# A nanobody against the helix and strand edge of FeoA

The site on this bacterial FeoA family protein posed a mixed chemical problem. Oily side chains from a helix and a strand lay among arginines and glutamates, so a binder had to cover hydrophobic surface while accommodating both charges and the strand's polar backbone. All structures and binding effects described here were computed, and none was measured in a laboratory.

Target sequence: MAELKLDDLRTGEKGKIVKILGNGSFRIRLMELGFVPGAEVKVVRYAPLKDPVEYEIKGYHITLRHEEAAQILVKKLD

Starting nanobody: EVQLQASGGGLVQAGGSLRLSCAASGSAFRIAAGAWYRQSPGKERELVAKSAGGRITYADSVKGRFTISNDAAKNTVDLQMNSLKPEDTAVYYCNAVLAPRDPRLHFLVNVWGQGTQVTVSS

Folding the sequences together gives this model.
């Protein structure tokens, strides 16, 4: 039940979105892409240098750097 | 929600031409890279053309006949298909990498469009 940052999840792990931290266009753009409370996100793969990370949400893939993913709170799904 | 809308398919006689277009919806994103794939019944989806980072790649079977291009003004990735052959018959799918127009944002989104049928009769 603990909230984690999205960038704490490893390849193949899933989370359920709780909220996006901060304000401004990052939050607005990600909410438009389906990063809303209750949505499921899955870690697809880490880049060879471990940054950025590819995630799957709502049927599309989004690539986020760790600093961006750290602004997204999730609950880890089993 | 961002979507890719594919259009331009149809029925054409061998030797003919078609232009496929793949448009990204909304004003918040631009196409940073684009690709066209195709799939014939019973076969795996194959890459036809890709434009990314100034580099263009074509499948050997379409080189010299097909041209991929980006139109930043229309926010589309297009595939001009000339000298069409019956073996080009397939469902064509576009794929695009979208970038936010806001220069402070660095994330990228990979989206697929719906398929569009191309049928080349002999």
């Amino acid at each position: 039940m603990a909230e984690l940052k999205l960038d704490d999840l490893r390849t193949g792990e899933k989370g359920k979105i709780v909220k996006i931290l901060g304000n401004g266009s990052f939050r607005i753009r990600l909410m438009e892409l389906g990063f809303v409370p209750g949505a499921e996100v899955k870690v697809v793969r880490y880049a060879p240098l471990k940054d950025p990370v590819e995630y799957e949400i709502k049927g599309y893939h989004i690539t986020l750097r760790h600093e961006e993913a750290a602004q997204i709170l999730v609950k880890k799904l089993d | 929600e961002v979507q890719l809308q594919a259009s331009g398919g149809g029925l054409v006689q061998a030797g003919g031409s078609l232009r496929l277009s793949c448009a990204a919806s909304g004003s918040a994103f631009r196409i940073a890279a684009g690709a066209w794939y195709r799939q014939s019944p019973g076969k795996e989806r194959e890459l036809v053309a890709k434009s990314a980072g100034g580099r263009i790649t074509y499948a050997d079977s379409v080189k010299g006949r097909f041209t991929i291009s980006n139109d930043a003004a229309k926010n589309t990735v297009d595939l001009q298909m000339n000298s069409l052959k019956p073996e080009d018959t397939a469902v064509y799918y576009c794929n695009a990498v979208l970038a936010p127009r806001d220069p402070r944002l660095h994330f990228l989104v990979n989206v697929w469009g719906q398929g569009t049928q191309v049928t080349v009769s002999s």

Residues are numbered sequentially along each chain, without an antibody numbering scheme.

## CDR3 between helix and strand

The first variant carried L105I in the binder's CDR3, where Leu105 rested against target Ser25 and Phe26. With L105I in place, predicted binding fell. Isoleucine kept both contacts and binder Phe107 gained a backbone hydrogen bond to target Glu68, but the nanobody's N-terminus lost contacts with target Glu32 and Leu33. Those distant losses may have outweighed the gain.

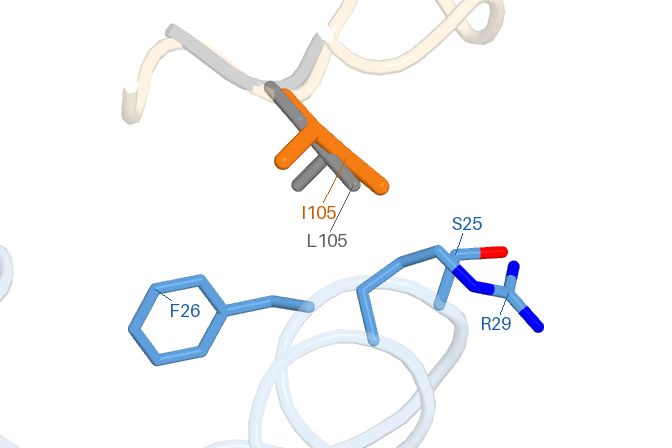
L105I beside target Ser25, Phe26 and Arg29, with the old side chain gray, the new one orange and target residues blue. These views use one predicted model apiece and draw its polar contacts as dashes; the text counts only contacts that most of the models share.

F107S replaced a CDR3 ring that lay among target Phe26, Arg29, Leu30, Leu33, Ile62 and Leu64. The model suggested that it greatly hindered recognition of the target. No reliable pose emerged, probably because a small polar serine could not fill this hydrophobic pocket.

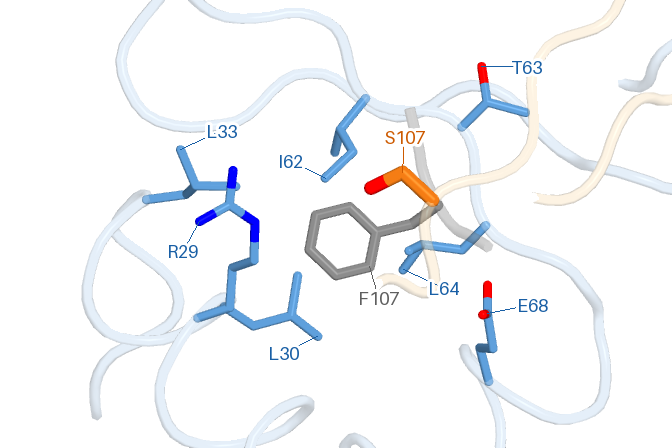
F107S among target Arg29, Leu30, Leu33, Ile62 and Leu64.

V109T altered the CDR3 valine that touched target Leu33, Tyr60 and Ile62. According to the prediction, this variant bound far worse than the starting design, and its placement was uncertain. Threonine has nearly the shape of valine, so the likely cost was putting a hydroxyl into an oily patch.

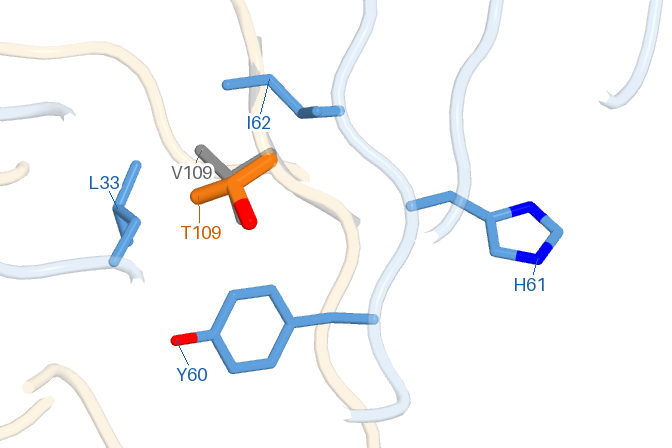
V109T, laid onto the earlier design's pose, near target Leu33, Tyr60 and Ile62.

## CDR1 on the helix and CDR3 along the strand

The next variant combined F29W in CDR1 with L108Y in CDR3. Binder Phe29 had leaned on target Arg29 and Leu33, while Leu108 had made only a backbone hydrogen bond with target Thr63. The pair produced tighter predicted binding and became the best design so far.

Trp29 kept the packing and added a hydrogen bond to target Glu32, which an indole NH can donate and a phenyl ring cannot. Tyr108 kept the backbone bond and also lay against Thr63. Elsewhere, binder Pro100 reached target Arg29, and Phe107 traded contact with target Leu33 for Glu68, while the N-terminal hydrogen bond to Glu32 disappeared. Either substitution could have contributed to the gain.

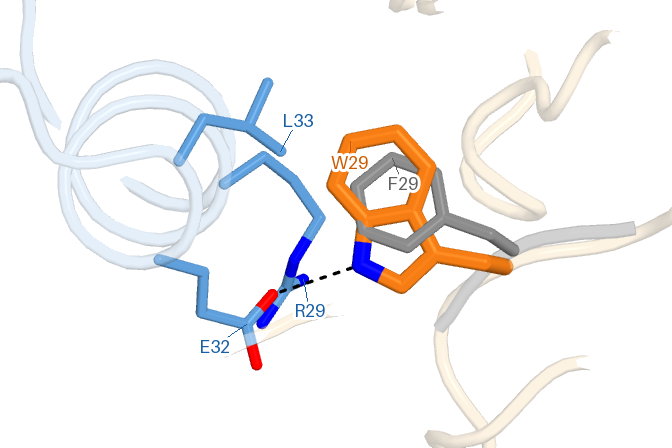
F29W beside target Arg29, Glu32 and Leu33.

F107I exchanged the binder ring, now touching target Phe26, Arg29, Leu30, Leu64 and Glu68, for a branched aliphatic group. Under F107I, computed affinity dropped sharply, and the model could not settle on a pose. Hydrophobicity alone apparently did not satisfy this pocket.

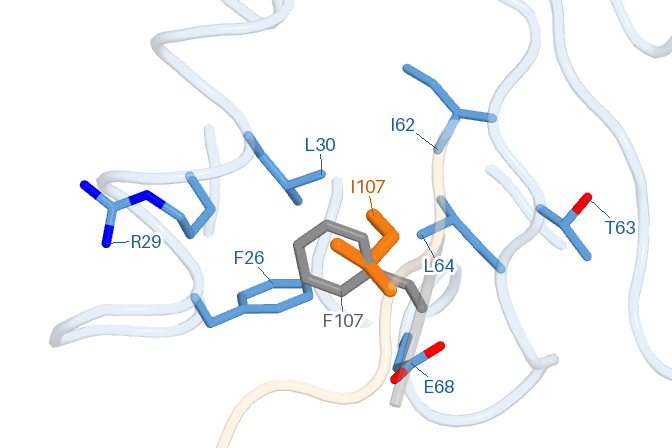
F107I, laid onto the earlier design's pose, among target Phe26, Arg29, Leu30, Ile62 and Leu64.

H106R and Y108L came together in CDR3. His106 had grazed target Arg65 and Glu68, and Tyr108 had covered target Thr63. For this binder, the pair was predicted to hinder binding. Arg106 brought a positive charge near Arg65, Leu108 retained only the backbone bond, and binder Phe107 lost its packing on Glu68. Repulsion and lost packing were both plausible causes.

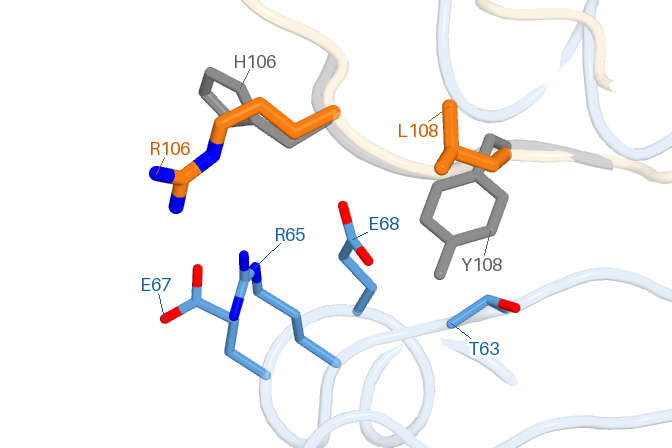
H106R and Y108L near target Thr63, Arg65, Glu67 and Glu68.

Another variant paired W29D with V111M. Binder Trp29 had engaged target Arg29, Glu32 and Leu33, and Val111 in CDR3 had touched target Tyr60. With both in place, modelled binding fell. Met111 still touched Tyr60, and Asp29 formed a salt bridge with Arg29, but the indole's contacts were gone. Binder Ala28 and Pro100 also left Arg29, and Val2 lost a backbone hydrogen bond to Tyr60. An exposed ion pair may have been poor compensation, although the methionine's share was unknown.

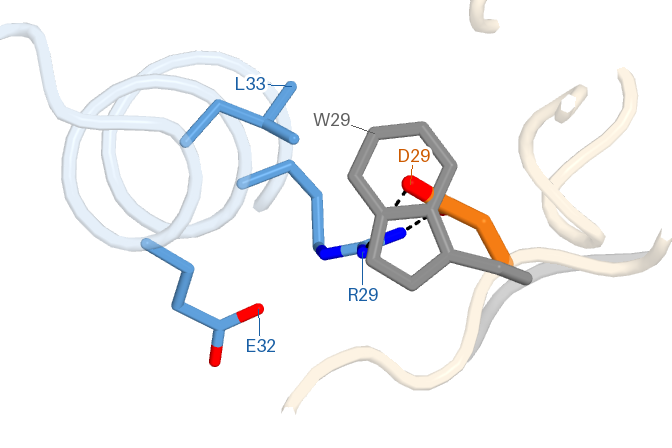
W29D beside target Arg29, Glu32 and Leu33.

## Around Phe26 and Arg29 of the target

L105I was then made in the design carrying Trp29 and Tyr108, where Leu105 still rested on target Ser25 and Phe26. The model suggested that it enhanced recognition, and it was carried forward. Isoleucine touched the same residues, while binder His106 gained a backbone hydrogen bond to target Glu68. The β-branched side chain may have adjusted the loop, this time without losing contacts elsewhere. The same substitution had thus scored in opposite directions in two backgrounds.

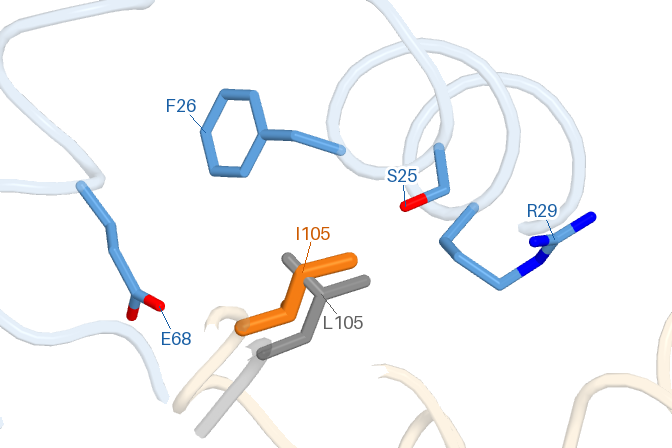
L105I near target Ser25, Phe26, Arg29 and Glu68.

I105L and V109L placed leucines at the binder positions facing target Ser25 and Phe26, and target Leu33, Tyr60 and Ile62, respectively. According to the prediction, this variant bound far worse than the best design so far. It had no dependable pose. Leu105 had been compatible with a defined complex earlier, so crowding by the larger residue at 109 was the likelier cause, though it was not tested alone.

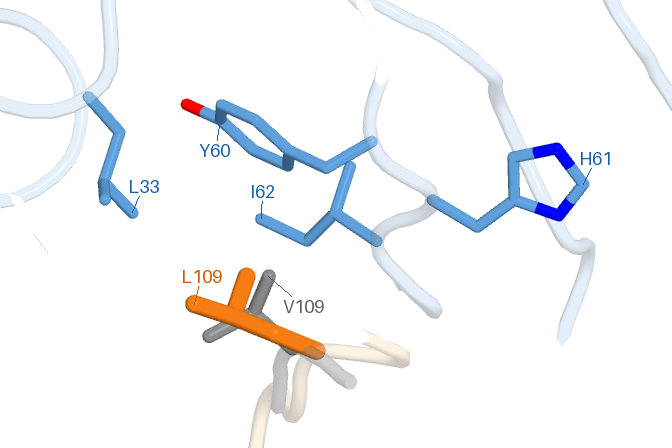
V109L near target Leu33, Tyr60, His61 and Ile62.

A28G removed a CDR1 methyl group that sat against target Arg29. Compared with the best design so far, it produced tighter predicted binding and was kept. Gly28 hardly reached Arg29, and no new contact explained the gain. Glycine's backbone freedom may have eased the loop next to binder Trp29.

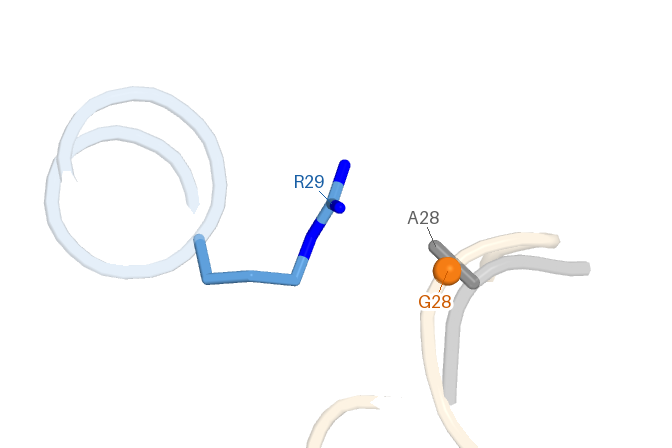
A28G beside target Arg29.

I105F was combined with N110L in CDR3. Ile105 had touched target Ser25 and Phe26, and Asn110 had shared a backbone hydrogen bond with target His61. Under these substitutions, computed affinity moved far downward. Both positions kept their contacts, but binder Pro100 lost target Arg29 and Phe107 lost target Ile62. One or both changes may have shifted the loop.

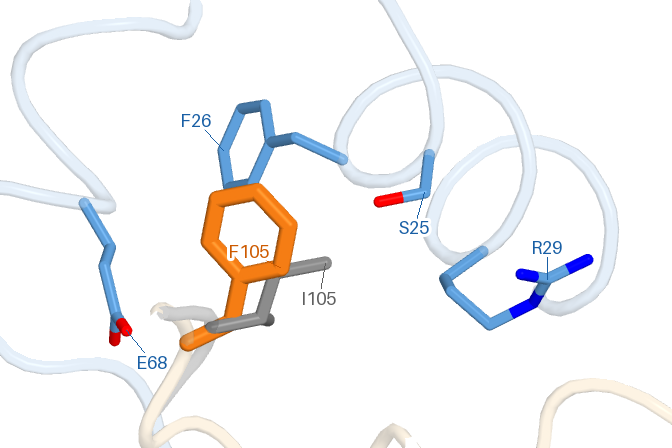
I105F near target Ser25, Phe26, Arg29 and Glu68.

I105V and H106R changed adjacent binder residues. Ile105 lay on target Ser25 and Phe26, while His106 packed against target Arg65 and made a backbone hydrogen bond to Glu68. The pair was predicted to hinder binding. All those contacts survived, but Arg106 again set like charges close together. Repulsion fitted both variants containing Arg106, although the smaller valine could also have contributed here.

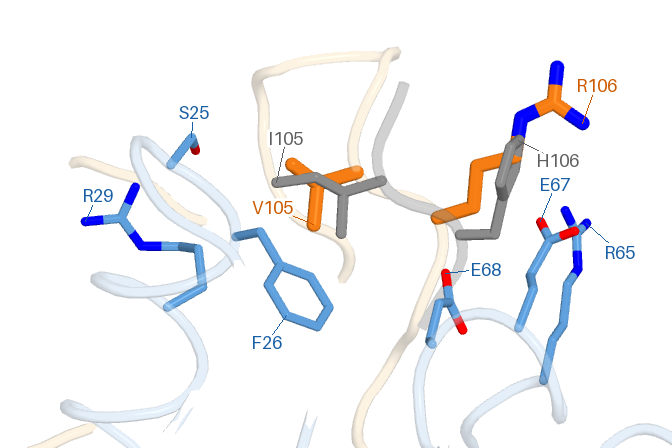
I105V and H106R near target Ser25, Phe26, Arg65 and Glu68.

P100T replaced the CDR3 proline that lay against target Arg29. With it in place, predicted binding fell steeply. Threonine still reached Arg29, but binder Tyr108 no longer packed on target Thr63. An effect so far along the loop suggested that proline's rigid ring helped to shape CDR3.

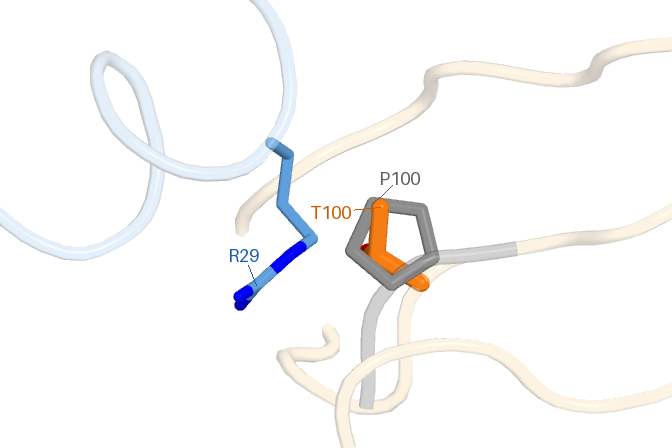
P100T beside target Arg29.

## The hydrophobic pocket and neighboring Thr63

F107W enlarged the binder ring that contacted target Phe26, Arg29, Leu30, Ile62, Leu64 and Glu68, at a position also making a backbone hydrogen bond to Glu68. The model suggested that it severely hindered recognition. No convincing pose was found, perhaps because the indole was too large for the pocket.

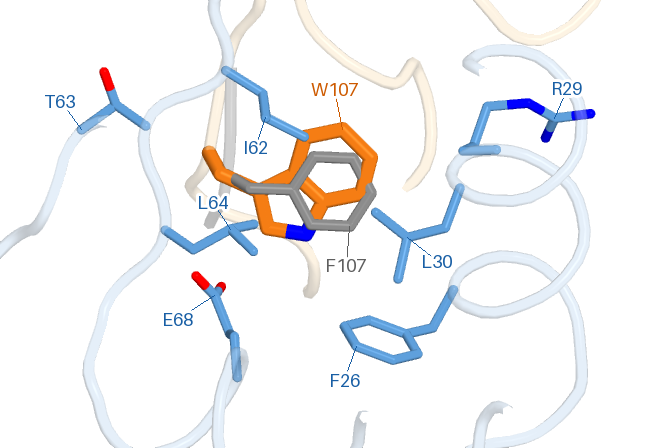
F107W among target Phe26, Arg29, Leu30, Ile62, Leu64 and Glu68.

Y108L, on its own, removed the binder ring lying over target Thr63. According to the prediction, this variant bound far worse than the best design so far. The backbone hydrogen bond persisted while the side-chain packing vanished. This isolated a contribution from Tyr108, probably through its broad face covering the strand.

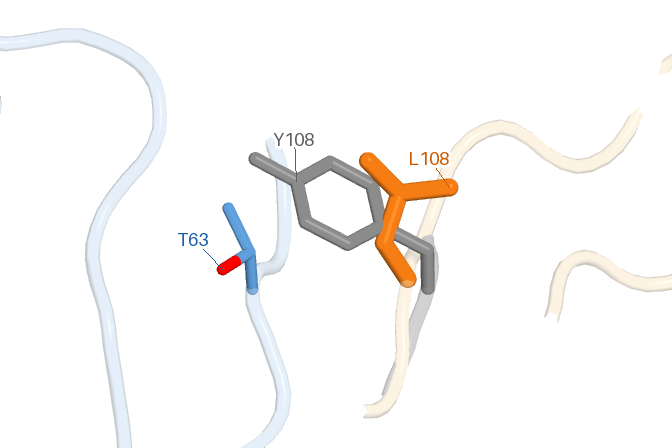
Y108L beside target Thr63.

F107N put an amide where the binder's phenyl ring had met target Phe26, Leu30, Ile62 and their neighbors. It produced much looser predicted binding, with no trustworthy pose. Like serine, asparagine was probably too small and polar for these surroundings.

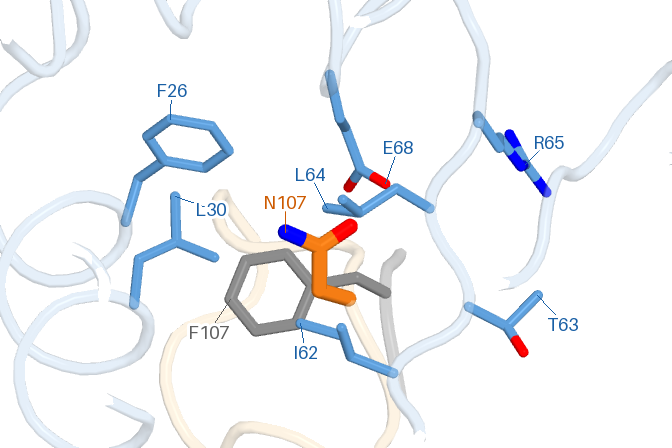
F107N, laid onto the earlier design's pose, among target Phe26, Leu30, Ile62, Leu64 and Glu68.

F107L offered the same target pocket a leucine in place of that ring. Under F107L, computed affinity moved downward. Leu107 held a defined pose against target Leu30, Leu33 and Leu64, but lost Phe26, Arg29, Ile62 and Glu68, and binder Tyr108 stopped packing on target Thr63. Leucine seemed to fill the pocket only partly, though its branching, farther from the backbone, may have suited the site better than isoleucine's.

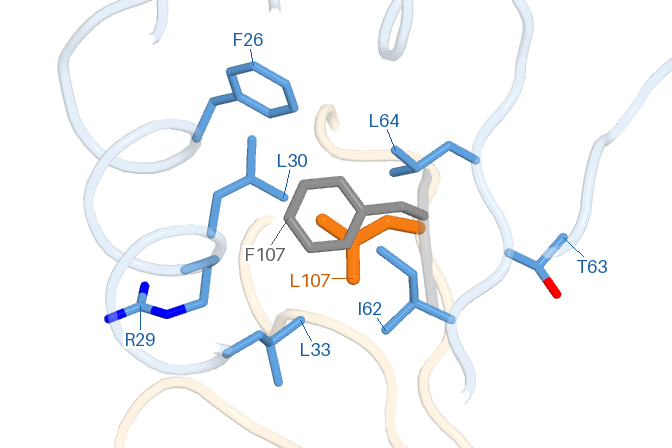
F107L among target Phe26, Arg29, Leu30, Leu33, Ile62 and Leu64.

I105L and Y108S altered the binder residues resting on target Ser25 and Phe26, and on target Thr63. For this binder, the pair was predicted to hinder binding. Leu105 kept its contacts and binder Val111 gained one with target Tyr60, but Ser108 made only the backbone bond. Lost cover over Thr63 was again a likely cost. The contacts did not explain why the decline was milder than with Y108L alone.

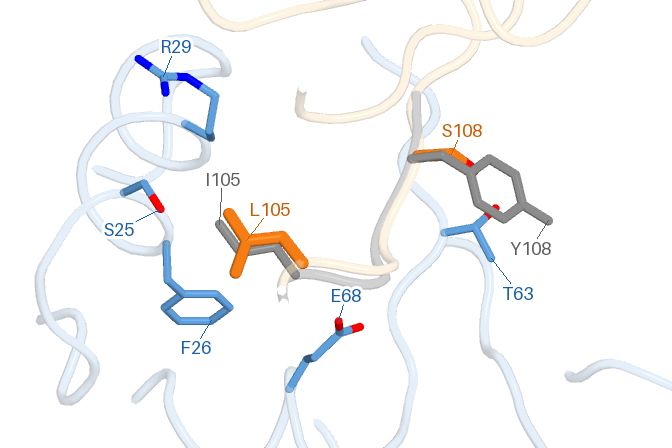
I105L and Y108S near target Ser25, Phe26 and Thr63.

## What this target wants from a binder

The best design overall carried A28G, F29W, L105I and L108Y. It was predicted to bind far better than the starting nanobody, with a confidently modelled interface.

Final sequence: EVQLQASGGGLVQAGGSLRLSCAASGSGWRIAAGAWYRQSPGKERELVAKSAGGRITYADSVKGRFTISNDAAKNTVDLQMNSLKPEDTAVYYCNAVLAPRDPRIHFYVNVWGQGTQVTVSS

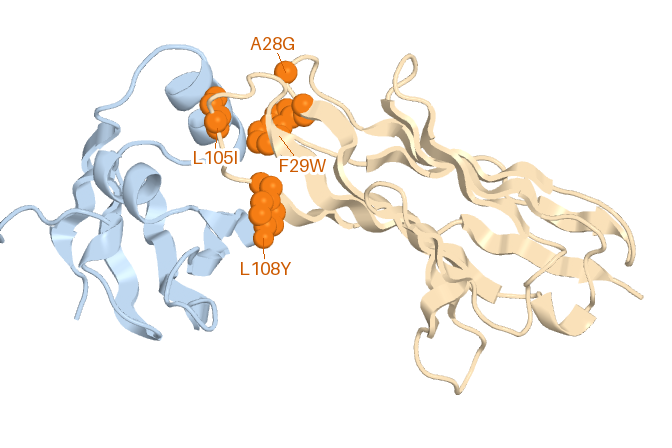
The whole final complex, with the target pale blue, the binder pale orange and side chains that differ from the start as orange spheres.

The predictions favored a CDR3 that paired its backbone with target His61 and Thr63 while setting closely fitted hydrophobic side chains between strand and helix. Binder position 107 needed phenylalanine for the pocket lined by target Phe26, Leu30, Ile62 and Leu64. Position 109 favored a small nonpolar valine against target Leu33, Tyr60 and Ile62, position 108 a tyrosine over Thr63, and position 100 a proline beside Arg29.

Around that core, the predictions favored glycine at binder position 28 and isoleucine at 105, the latter only once Trp29 and Tyr108 were present. Trp29 suited target Arg29, Glu32 and Leu33, though its effect was never isolated. The clearest things to avoid were polar groups at 107 or 109, a different size or shape at 107, and loss of the ring at 108 or the proline at 100. Evidence from paired substitutions also argued, less firmly, against extra bulk at 109 and a positive charge at 106 beside target Arg65.